# Fitting an antibody to a cyanobacterial nuclease-like protein

How can one binder cover aromatic rings, satisfy exposed backbone and accommodate charged side chains all at once? That is the problem posed by this site on a Phage-Barnase-EndoU-ColicinE5/D-RelE like nuclease 3 domain-containing protein from Cyanophyceae.

Target sequence: MTRSFFCSYLEVEVELTDEREQHIIVRHPGTLPDYEEQLAQTLADPDLIRSSDHDEKALLFSKWFSTIRTGRFLIVVVVSQSNLSRHWIVTIYTARKITGGIMVWKKI

Starting antibody Fv: VH: QVQLVQSGAEVKKPGASVKVSCKASGYSFEGNRHNWMRQAPGQGLEWMGWILALLGLEKYADKFQGRVTFTLDTSISTAYMELSRLRSDDTAVYYCARREPRYGGLAYWGQGTLVTVSS VL: DVVMTQSPLSLPVTLGQPASISCRSSQSLSGKYYPYRYHWYLQKPGQSPQLLIYKVSNRESGVPDRFSGSGSGTDFTLKISRVEAEDVGVYYCMQLQNSVKTFGQGTKLEIK

Structure prediction before any mutation:
């Protein structure tokens, strides 16, 4: 079942499809469903936003959570359809540091 | 410091078009959503739409669909609003505003541009 | 489409007294994973509007703590605990849904 999460930057809801959720569960075990609330918080109130430096019009929404293991960023990758009718989550993962991408916005 | 500086007042005749500029400084121009509002004399605020260069996105309020066009010149960090087929009830102060990316509130406003439409 | 209805539209207040402004939306503005998408603006005489309260209850930087916002469902309120002369102006609520922004009609606060 496709779920939706409000993305404050895009001002619309982005989709998490069943296919993408299964991909995330397989590739990043321990993230979903456990971090669904943190996923929602990351899209609604990110600490920083980057664009991909690899041709794709992907946005990387990131937020620090001390409660994820011993402190990690949760990174939520969102892609928009070229005609802008759909936005969906491609993947999520955790990281200790933010590397790569082009800074769009960062919380002070 | 974020600043939004708009072009000066204009007087137009019915049927003409007007193009208002909004020069931005102090932030990443392409990654920010640029909103346009207007306010007729003695009336409330009315949202006209927004444009976001990074993703090629734009949205127009239904009332203005087909009459308003938003454009950008990223080389000079300037947003433009063009309203065509002007009527006397288009007389208003036109504002540009930048949203705060995290929560969507319109945190920064230009000084306003008075457009007067009269015969 | 969401309609935002403010009351009162005119609010004369004695200096130092409390003031309250209500805003009702035609639809609930809450989502499962997001606080209400609802903001308050103040337009002082002769000035551009300024953001006052964001996401129902959060004061923007520099806004005095005598201003507070609250609400849920379709009913939202802005309160001023003690009105000062600098508080004169027109107050607007605004909602965001599907990247569309809708302002209320405005409430003109005056000192009587």
């Amino acid at each position: 079942m496709t779920r939706s999460f409000f993305c404050s930057y895009l001002e619309v809801e982005v989709e998490l499809t069943d296919e993408r959720e299964q991909h995330i569960i397989v590739r990043h075990p321990g993230t979903l469903p456990d971090y669904e609330e943190q996923l929602a918080q990351t899209l609604a109130d990110p600490d920083l936003i980057r664009s991909s430096d690899h041709d794709e019009k992907a946005l990387l929404f990131s937020k620090w959570f001390s409660t994820i293991r011993t402190g990690r960023f949760l990174i939520v990758v969102v892609v928009s359809q070229s005609n802008l009718s759909r936005h969906w989550i491609v993947t999520i993962y955790t990281a200790r540091k933010i590397t790569g991408g082009i800074m769009v916005w960062k919380k002070i | 410091q974020v600043q939004l500086v708009q072009s000066g007042a204009e007087v137009k005749k019915p049927g003409a078009s007007v193009k208002v500029s909004c020069k931005a400084s102090g932030y990443s121009f392409e990654g920010n959503r640029h909103n346009w509002m207007r306010q007729a004399p003695g009336q409330g605020l009315e949202w006209m739409g927004w444009i976001l260069a990074l993703l090629g996105l734009e949205k127009y309020a239904d009332k203005f669909q087909g009459r308003v066009t938003f454009t950008l010149d990223t080389s000079i960090s300037t947003a433009y609003m063009e309203l065509s087929r002007l009527r006397s009830d288009d007389t208003a102060v036109y504002y540009c505003a930048r949203r705060e990316p995290r929560y969507g509130g319109l945190a920064y406003w230009g000084q306003g541009t008075l457009v007067t439409v009269s015969s | 489409d969401v309609v935002m209805t403010q009351s009162p539209l005119s609010l004369p207040v004695t200096l130092g007294q409390p003031a309250s402004i209500s805003c009702r939306s035609s639809q609930s503005l809450s989502g499962k994973y997001y606080p209400y998408r609802y903001h308050w603006y103040l337009q002082k005489p002769g000035q551009s509007p300024q953001l006052l309260i964001y996401k129902v209850s959060n004061r923007e930087s520099g806004v005095p703590d005598r201003f507070s916002g609250s609400g849920s469902g379709t009913d939202f309120t802005l309160k001023i605990s003690r009105v000062e002369a600098e508080d004169v102006g027109v107050y607007y609520c605004m909602q965001l849904q599907n990247s569309v922004k809708t302002f209320g009609q405005g409430t003109k606060l005056e000192i009587k």

Every structure here, like every gain, loss or neutral effect, is a computational estimate rather than a measurement. Binder residues are marked HC (heavy chain) or LC (light chain), and unmarked residues belong to the target. Numbering runs sequentially along each chain. Each mutant is compared with the parent sequence, the best design so far.

## HC p.Gly31Asp; LC p.Leu96His

The backbone of HC Gly31, in CDR-H1, hydrogen-bonds to Tyr9, while LC Leu96, in CDR-L3, rests against Phe6 and Glu11. Is predicted binding diminished in this mutant?

Yes, greatly, and the parent sequence stays. No reliable pose emerges, so the cause is uncertain, though either mutation could force a polar group into a snug spot.

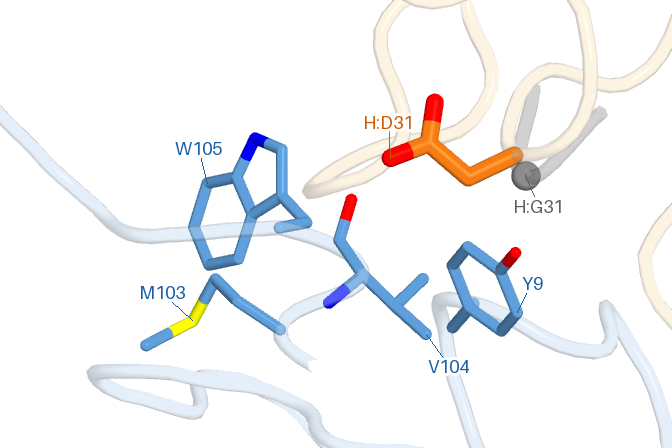
HC p.Gly31Asp near Tyr9 and Val104, with the old residue gray, the new orange and the target's residues blue. In every panel, a dashed line is a polar contact in that particular model; the text counts only contacts that most of the models share.

## HC p.Gly104His; LC p.Tyr34Pro, p.Ser99Asn, p.Lys101Asn

HC Gly104 grazes Glu11, LC Ser99 pairs with its backbone, and LC Lys101 forms a salt bridge with it. LC Tyr34 touches Phe6. Could you say whether this mutant is predicted to attach better?

No, far less well, and it is dropped. It cannot be placed with confidence. Disturbing several neighbours of Glu11 is one possible cause, and stiffening CDR-L1 with proline is another.

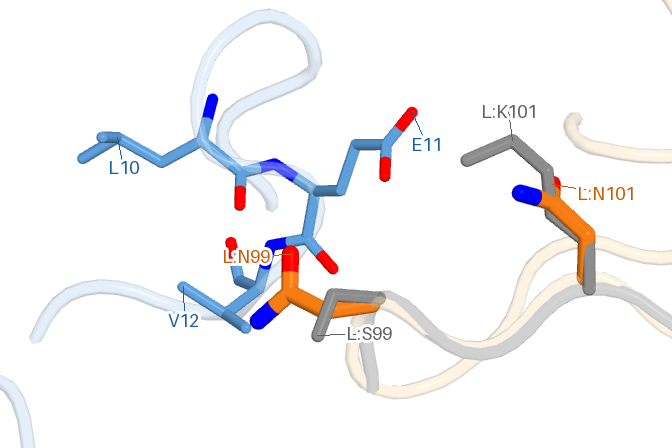
LC p.Ser99Asn and p.Lys101Asn, overlaid on the parent's pose near Leu10, Glu11 and Val12.

## LC p.Asn98Phe

LC Asn98, in CDR-L3, only brushes Glu11 and Val12. Is modelled binding lower or higher with phenylalanine there?

Much lower, so asparagine stays. There is no dependable pose to inspect, but a bulky ring might distort the loop that meets Glu11.

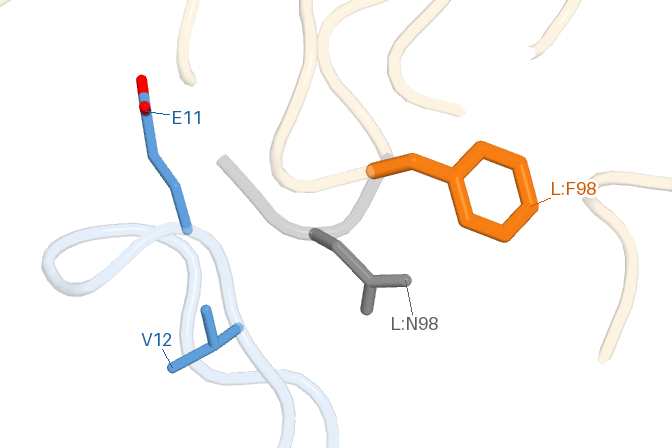
LC p.Asn98Phe, overlaid on the parent's pose beside Glu11 and Val12.

## LC p.Arg37Gln

LC Arg37, in CDR-L1, lies against Phe6. Is predicted binding diminished in the glutamine mutant?

No, it is greatly enhanced, and this becomes the parent sequence. LC Gln37 touches Phe6 too, so the contacts do not explain the gain. A shorter, neutral side chain may simply suit this version of the loop.

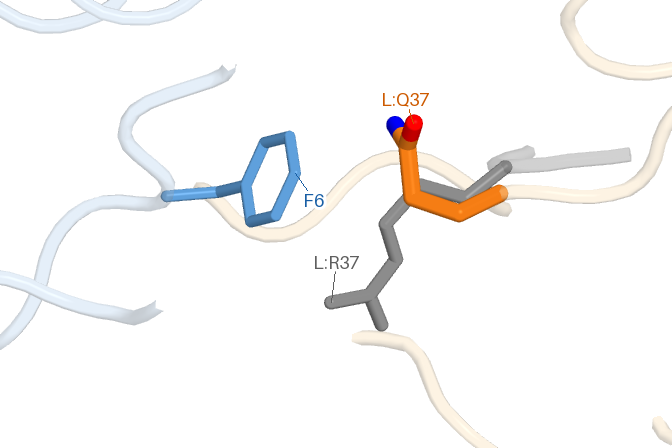
LC p.Arg37Gln beside Phe6.

## HC p.Leu55Asp, p.Glu58Gln, p.Arg99Gly, p.Pro101Ala

HC Leu55 touches Leu59, while HC Glu58 has no lasting contact. HC Arg99 bonds to the Ser8 and Tyr9 backbone and pairs with Glu11, and HC Pro101 meets Ser8 and Trp105. Is the binder expected to attach better after these mutations?

No, less well, and none is kept. HC Asp55, HC Gln58 and HC Gly99 make no stable contacts, although HC Ala101 keeps its partners and adds a backbone bond to Tyr9. Lost packing or a more flexible CDR-H3 may be responsible.

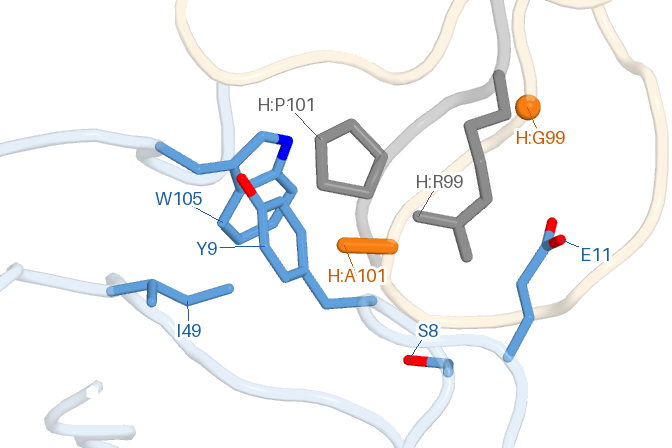
HC p.Pro101Ala and p.Arg99Gly with Ser8, Tyr9, Glu11 and Trp105.

## HC p.Pro101Leu; LC p.Tyr34Phe

HC Pro101, in CDR-H3, leans on Trp105 and bonds through its backbone to Ser8. LC Tyr34 touches Phe6 and Glu13. Is computed binding lower or higher afterwards?

Higher, and both mutations carry forward. The pose shifts: HC Leu101 spreads across Ser8, Tyr9, Pro46 and Trp105, and LC Phe34 also reaches Ser4. Leucine plausibly fills this largely nonpolar patch better, though the two effects cannot be separated.

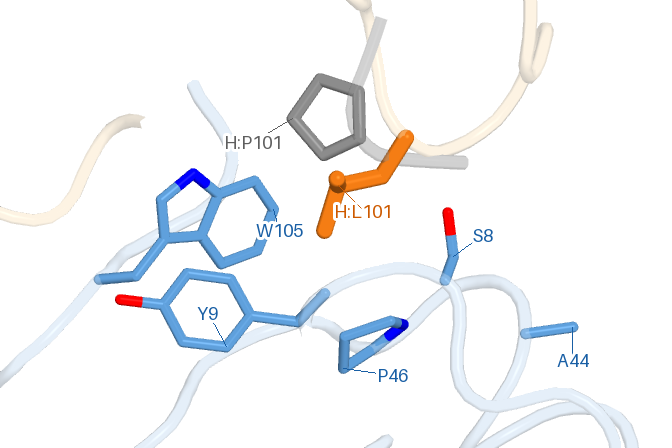
HC p.Pro101Leu near Tyr9, Pro46 and Trp105, with the old binder overlaid on the new pose.

## HC p.Asn32His, p.Arg33Lys; LC p.Phe34Ala

HC Asn32 hydrogen-bonds to Trp105. HC Arg33 bonds to the Tyr9 and Leu10 backbone and pairs with Glu11. LC Phe34 covers Ser4, Phe6 and Glu13. Is predicted binding diminished in this mutant?

No, it is enhanced, and all three join the parent sequence. HC Lys33 keeps the Leu10 bond and the salt bridge, but HC His32 only skims Trp105 and LC Ala34 loses contact. The benefit may come from another shift in pose, which brings HC Leu55 against Lys57 and HC Leu57 against Ser82.

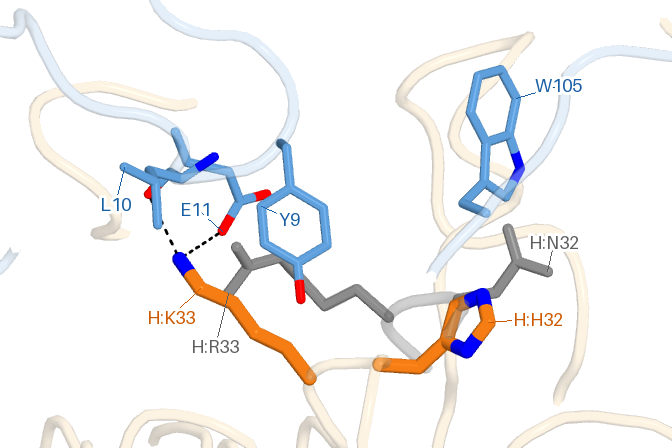
HC p.Arg33Lys and p.Asn32His with Tyr9, Leu10, Glu11 and Trp105.

## HC p.Gly31Arg, p.Leu101Phe; LC p.Tyr33His, p.Gln37Leu

HC Gly31 bonds to Tyr9, and HC Leu101 covers Ser8, Tyr9 and Trp105. LC Tyr33 spans Phe6, Ala40 and Ala44, and LC Gln37 touches Phe6. Could you say whether modelled attachment improves?

No, it weakens, and the parent sequence stands. HC Arg31 adds contacts with Met103 and Val104, and HC Phe101 with Pro46 and Ile49. LC His33 loses Ala40, while LC Leu37 keeps Phe6. The extra contacts may be offset by repulsion, since HC Arg102 now sits near Lys107.

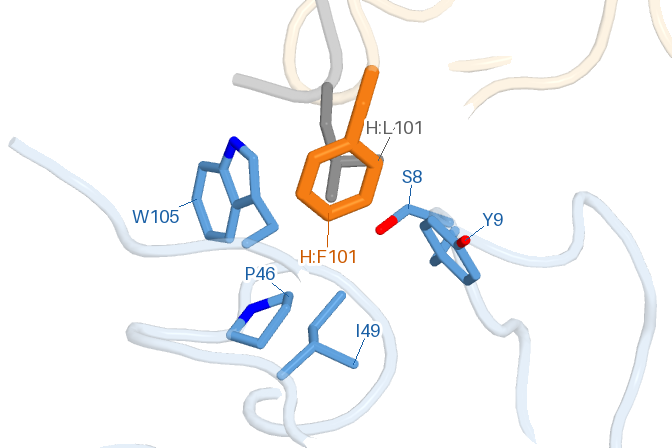
HC p.Leu101Phe among Tyr9, Pro46, Ile49 and Trp105.

## HC p.Leu54Val, p.Gly56Leu; LC p.Lys101Arg

In CDR-H2, HC Leu54 rests on Val104 and HC Gly56 grazes Ser82. LC Lys101 pairs with Glu11. Is predicted binding lower or higher after these mutations?

Lower, so they are discarded. The Val104 contact and the salt bridge survive, and HC Leu56 gains a backbone bond to Lys57. However, LC Tyr33 leaves Ala40 and LC Tyr36 leaves Ala44, suggesting a poorer fit against the target's helix.

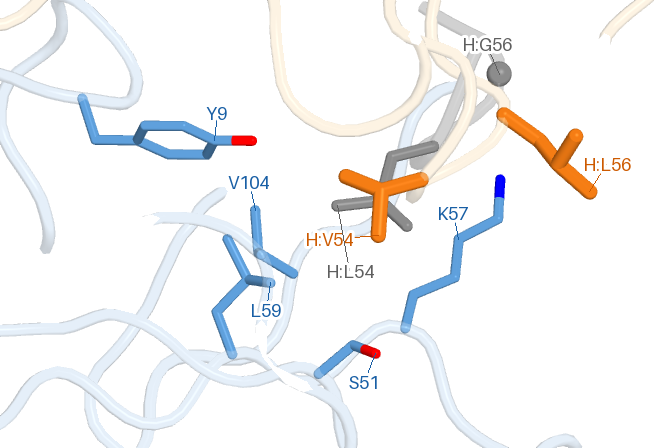
HC p.Leu54Val and p.Gly56Leu near Lys57, Leu59 and Val104.

## HC p.Leu54Trp, p.Leu55Gln, p.Glu100Ile; LC p.Tyr33Leu

HC Leu54 touches Val104, HC Leu55 meets Lys57 and Leu59, and HC Glu100 brushes Trp105. LC Tyr33 covers Phe6, Ala40 and Ala44. Is computed binding diminished in this mutant?

Yes, sharply, and nothing carries forward. HC Trp54 moves to Leu59, HC Gln55 bonds to the Glu56 backbone, HC Ile100 has no stable partner, and LC Leu33 loses Ala40. The bond from HC Gly31 to Tyr9 also disappears, so a bulkier CDR-H2 may be displacing its neighbours.

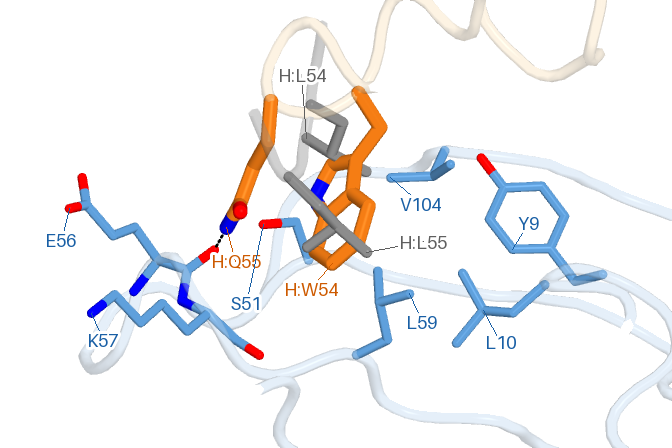
HC p.Leu54Trp and p.Leu55Gln with Glu56, Lys57, Leu59 and Val104.

## HC p.Gly31Asn, p.Leu57Met, p.Arg99Val; LC p.Asn98Asp

HC Gly31 bonds to Tyr9, and HC Leu57 touches Ser82. HC Arg99 holds Glu11 and the backbone of Ser8 and Tyr9, while LC Asn98 skims Glu11 and Val12. Is the binder predicted to attach better than before?

Yes, it is, and all four enter the parent sequence. HC Asn31 keeps the Tyr9 bond, touches Val104 and bonds to its backbone, while HC Met57 extends to His87. LC Asp98 stays peripheral. The additions apparently outweigh the arginine's lost bonds, perhaps because HC Lys33 and LC Lys101 still balance the charge of Glu11.

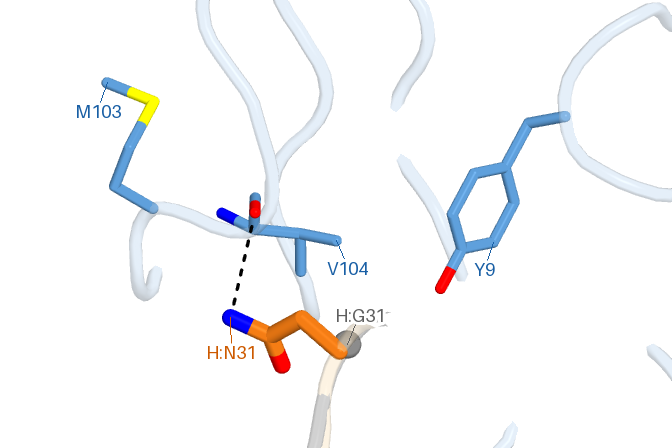
HC p.Gly31Asn beside Tyr9, Met103 and Val104.

## LC p.Tyr33His

LC Tyr33 now lies across Phe6 and the helix residues Ala40, Gln41 and Ala44. Is modelled binding lower or higher with histidine?

Neither; it is essentially the same, and tyrosine stays. LC His33 retains Phe6 and Ala44, which suggests that a smaller ring supplies enough packing.

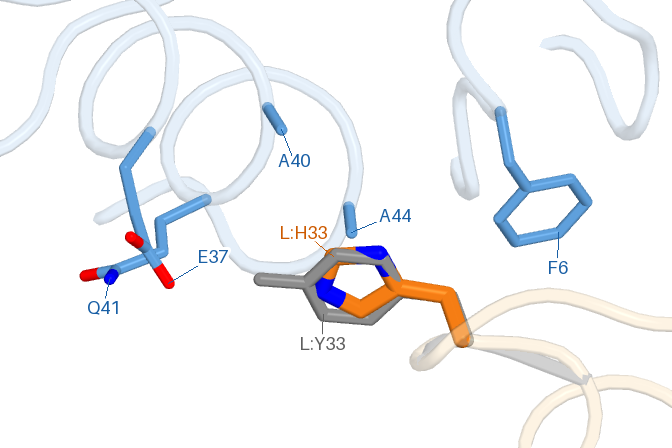
LC p.Tyr33His against Phe6, Ala40, Gln41 and Ala44.

## LC p.Ser30Val, p.Gln37Arg

LC Ser30 has no lasting contact, and LC Gln37 touches Phe6. Is predicted binding diminished in this mutant?

No, it is about the same, and the parent sequence is retained. LC Arg37 meets Phe6 and forms a salt bridge with Glu13, which it lacked at the start. Since removing this arginine helped earlier, its effect probably depends on its surroundings.

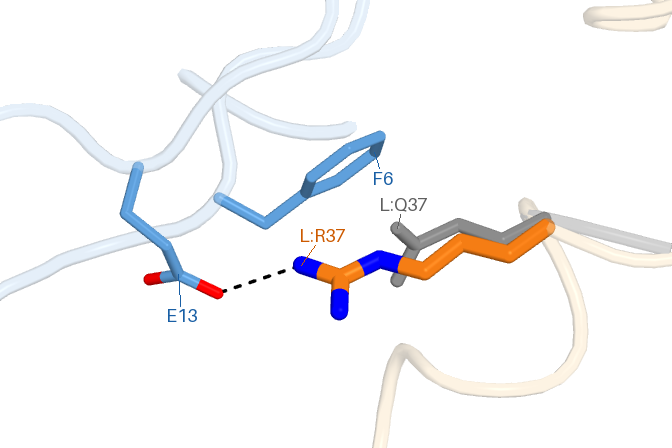
LC p.Gln37Arg with Phe6 and Glu13.

## LC p.Tyr36Lys

LC Tyr36, in CDR-L1, sits against Phe6 and Ala44. Could you say whether the binder is expected to attach better with lysine?

No, about as before, so tyrosine remains. LC Lys36 makes no stable contact, but LC Tyr33 finds Phe5 and Glu36, and HC Leu54 reaches Tyr9. These adjustments may compensate.

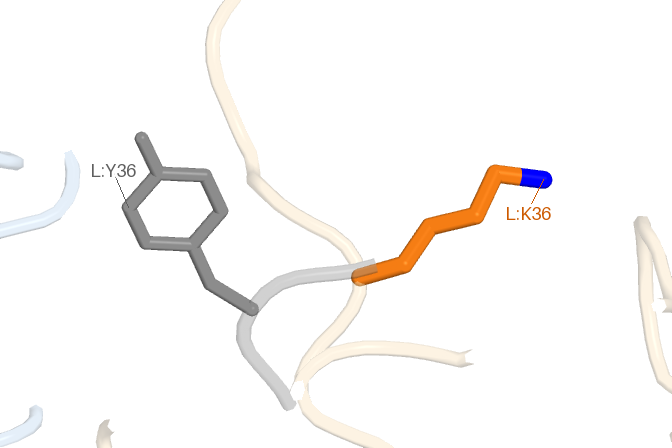
LC p.Tyr36Lys, with the old binder overlaid on the new pose and no target residue close enough to draw.

## HC p.Asn31Leu, p.Leu55Phe; LC p.Tyr33Lys

HC Asn31 bonds to Tyr9 and the Val104 backbone, and HC Leu55 bonds through its own backbone to Lys57. LC Tyr33 bridges Phe6 and the helix. Is computed binding lower or higher afterwards?

Lower, and the mutant is set aside. HC Leu31 loses the Val104 hydrogen bond, and HC Phe55 reaches Leu59 but loses the Lys57 bond. LC Lys33 merely grazes Glu37 and Ala40. Both the missing bonds and the lost ring packing could contribute.

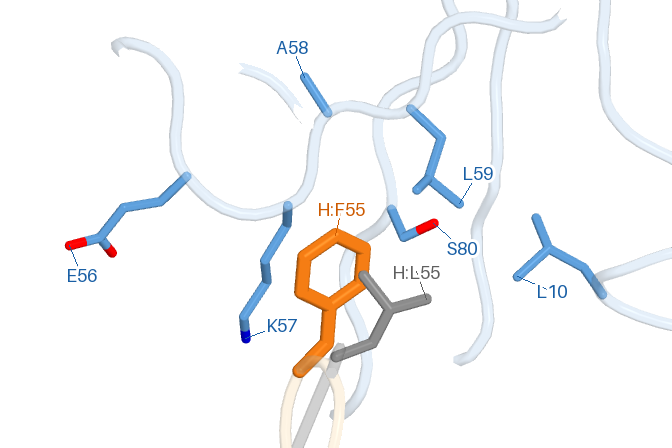
HC p.Leu55Phe near Lys57 and Leu59.

## HC p.Leu101Thr; LC p.Tyr36Lys, p.Ser99Thr

HC Leu101 covers Ser8, Tyr9 and Trp105, LC Tyr36 touches Phe6 and Ala44, and LC Ser99 pairs with the Glu11 backbone. Is predicted binding diminished in this mutant?

Yes, it is diminished, and the parent sequence holds. LC Lys36 again loses contact, but was neutral alone, and LC Thr99 preserves the serine's contacts. Suspicion therefore falls, without proof, on HC Thr101, which still meets Tyr9 and Trp105 but offers them less nonpolar surface.

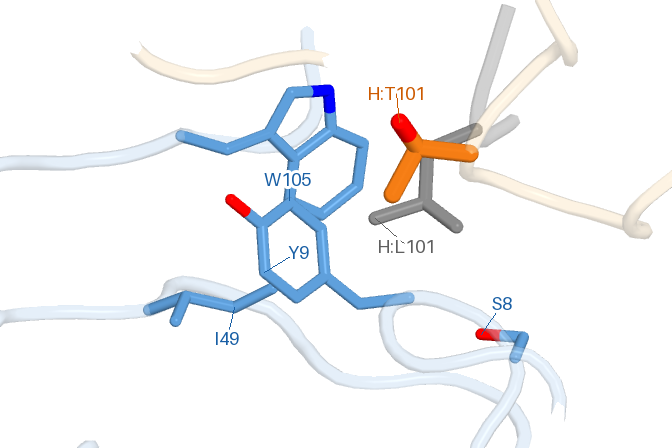
HC p.Leu101Thr with Ser8, Tyr9 and Trp105.

## What does this target want from a binder?

The best design is predicted to bind far better than the start, and its interface is modelled with confidence. It carries HC p.Gly31Asn, p.Asn32His, p.Arg33Lys, p.Leu57Met, p.Arg99Val and p.Pro101Leu, with LC p.Tyr34Ala, p.Arg37Gln and p.Asn98Asp.

Final sequence: VH: QVQLVQSGAEVKKPGASVKVSCKASGYSFENHKHNWMRQAPGQGLEWMGWILALLGMEKYADKFQGRVTFTLDTSISTAYMELSRLRSDDTAVYYCARVELRYGGLAYWGQGTLVTVSS VL: DVVMTQSPLSLPVTLGQPASISCRSSQSLSGKYAPYQYHWYLQKPGQSPQLLIYKVSNRESGVPDRFSGSGSGTDFTLKISRVEAEDVGVYYCMQLQDSVKTFGQGTKLEIK

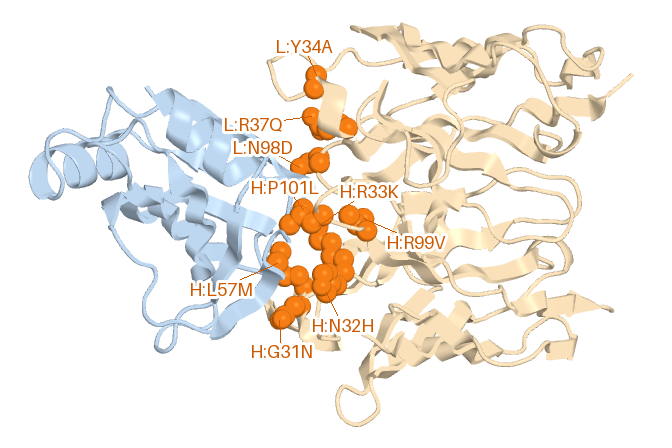
The final complex, with the target pale blue, the binder pale orange and side chains that differ from the start as orange spheres.

The predictions favor positive charges at HC 33 and LC 101 around Glu11, backbone pairing at LC 99, and a small hydrogen-bonding side chain at HC 31 facing the Val104 backbone. They also favor medium-sized nonpolar residues: leucine at HC 101 against Tyr9 and Trp105, leucines at HC 54 and HC 55 against Val104 and Lys57, and methionine at HC 57 near His87. Around Phe6, they support a ring at LC 33, either tyrosine or histidine, and glutamine at LC 37, where arginine is tolerated only in some settings.

The clearest thing to avoid is phenylalanine at LC 98, even though that position scarcely meets the target. More tentatively, because the mutations came in groups, the predictions disfavor polar replacements for the leucines at HC 55, HC 101 and LC 96, large rings at HC 54, HC 55 and HC 101, and asparagines in place of the Glu11 partners at LC 99 and LC 101.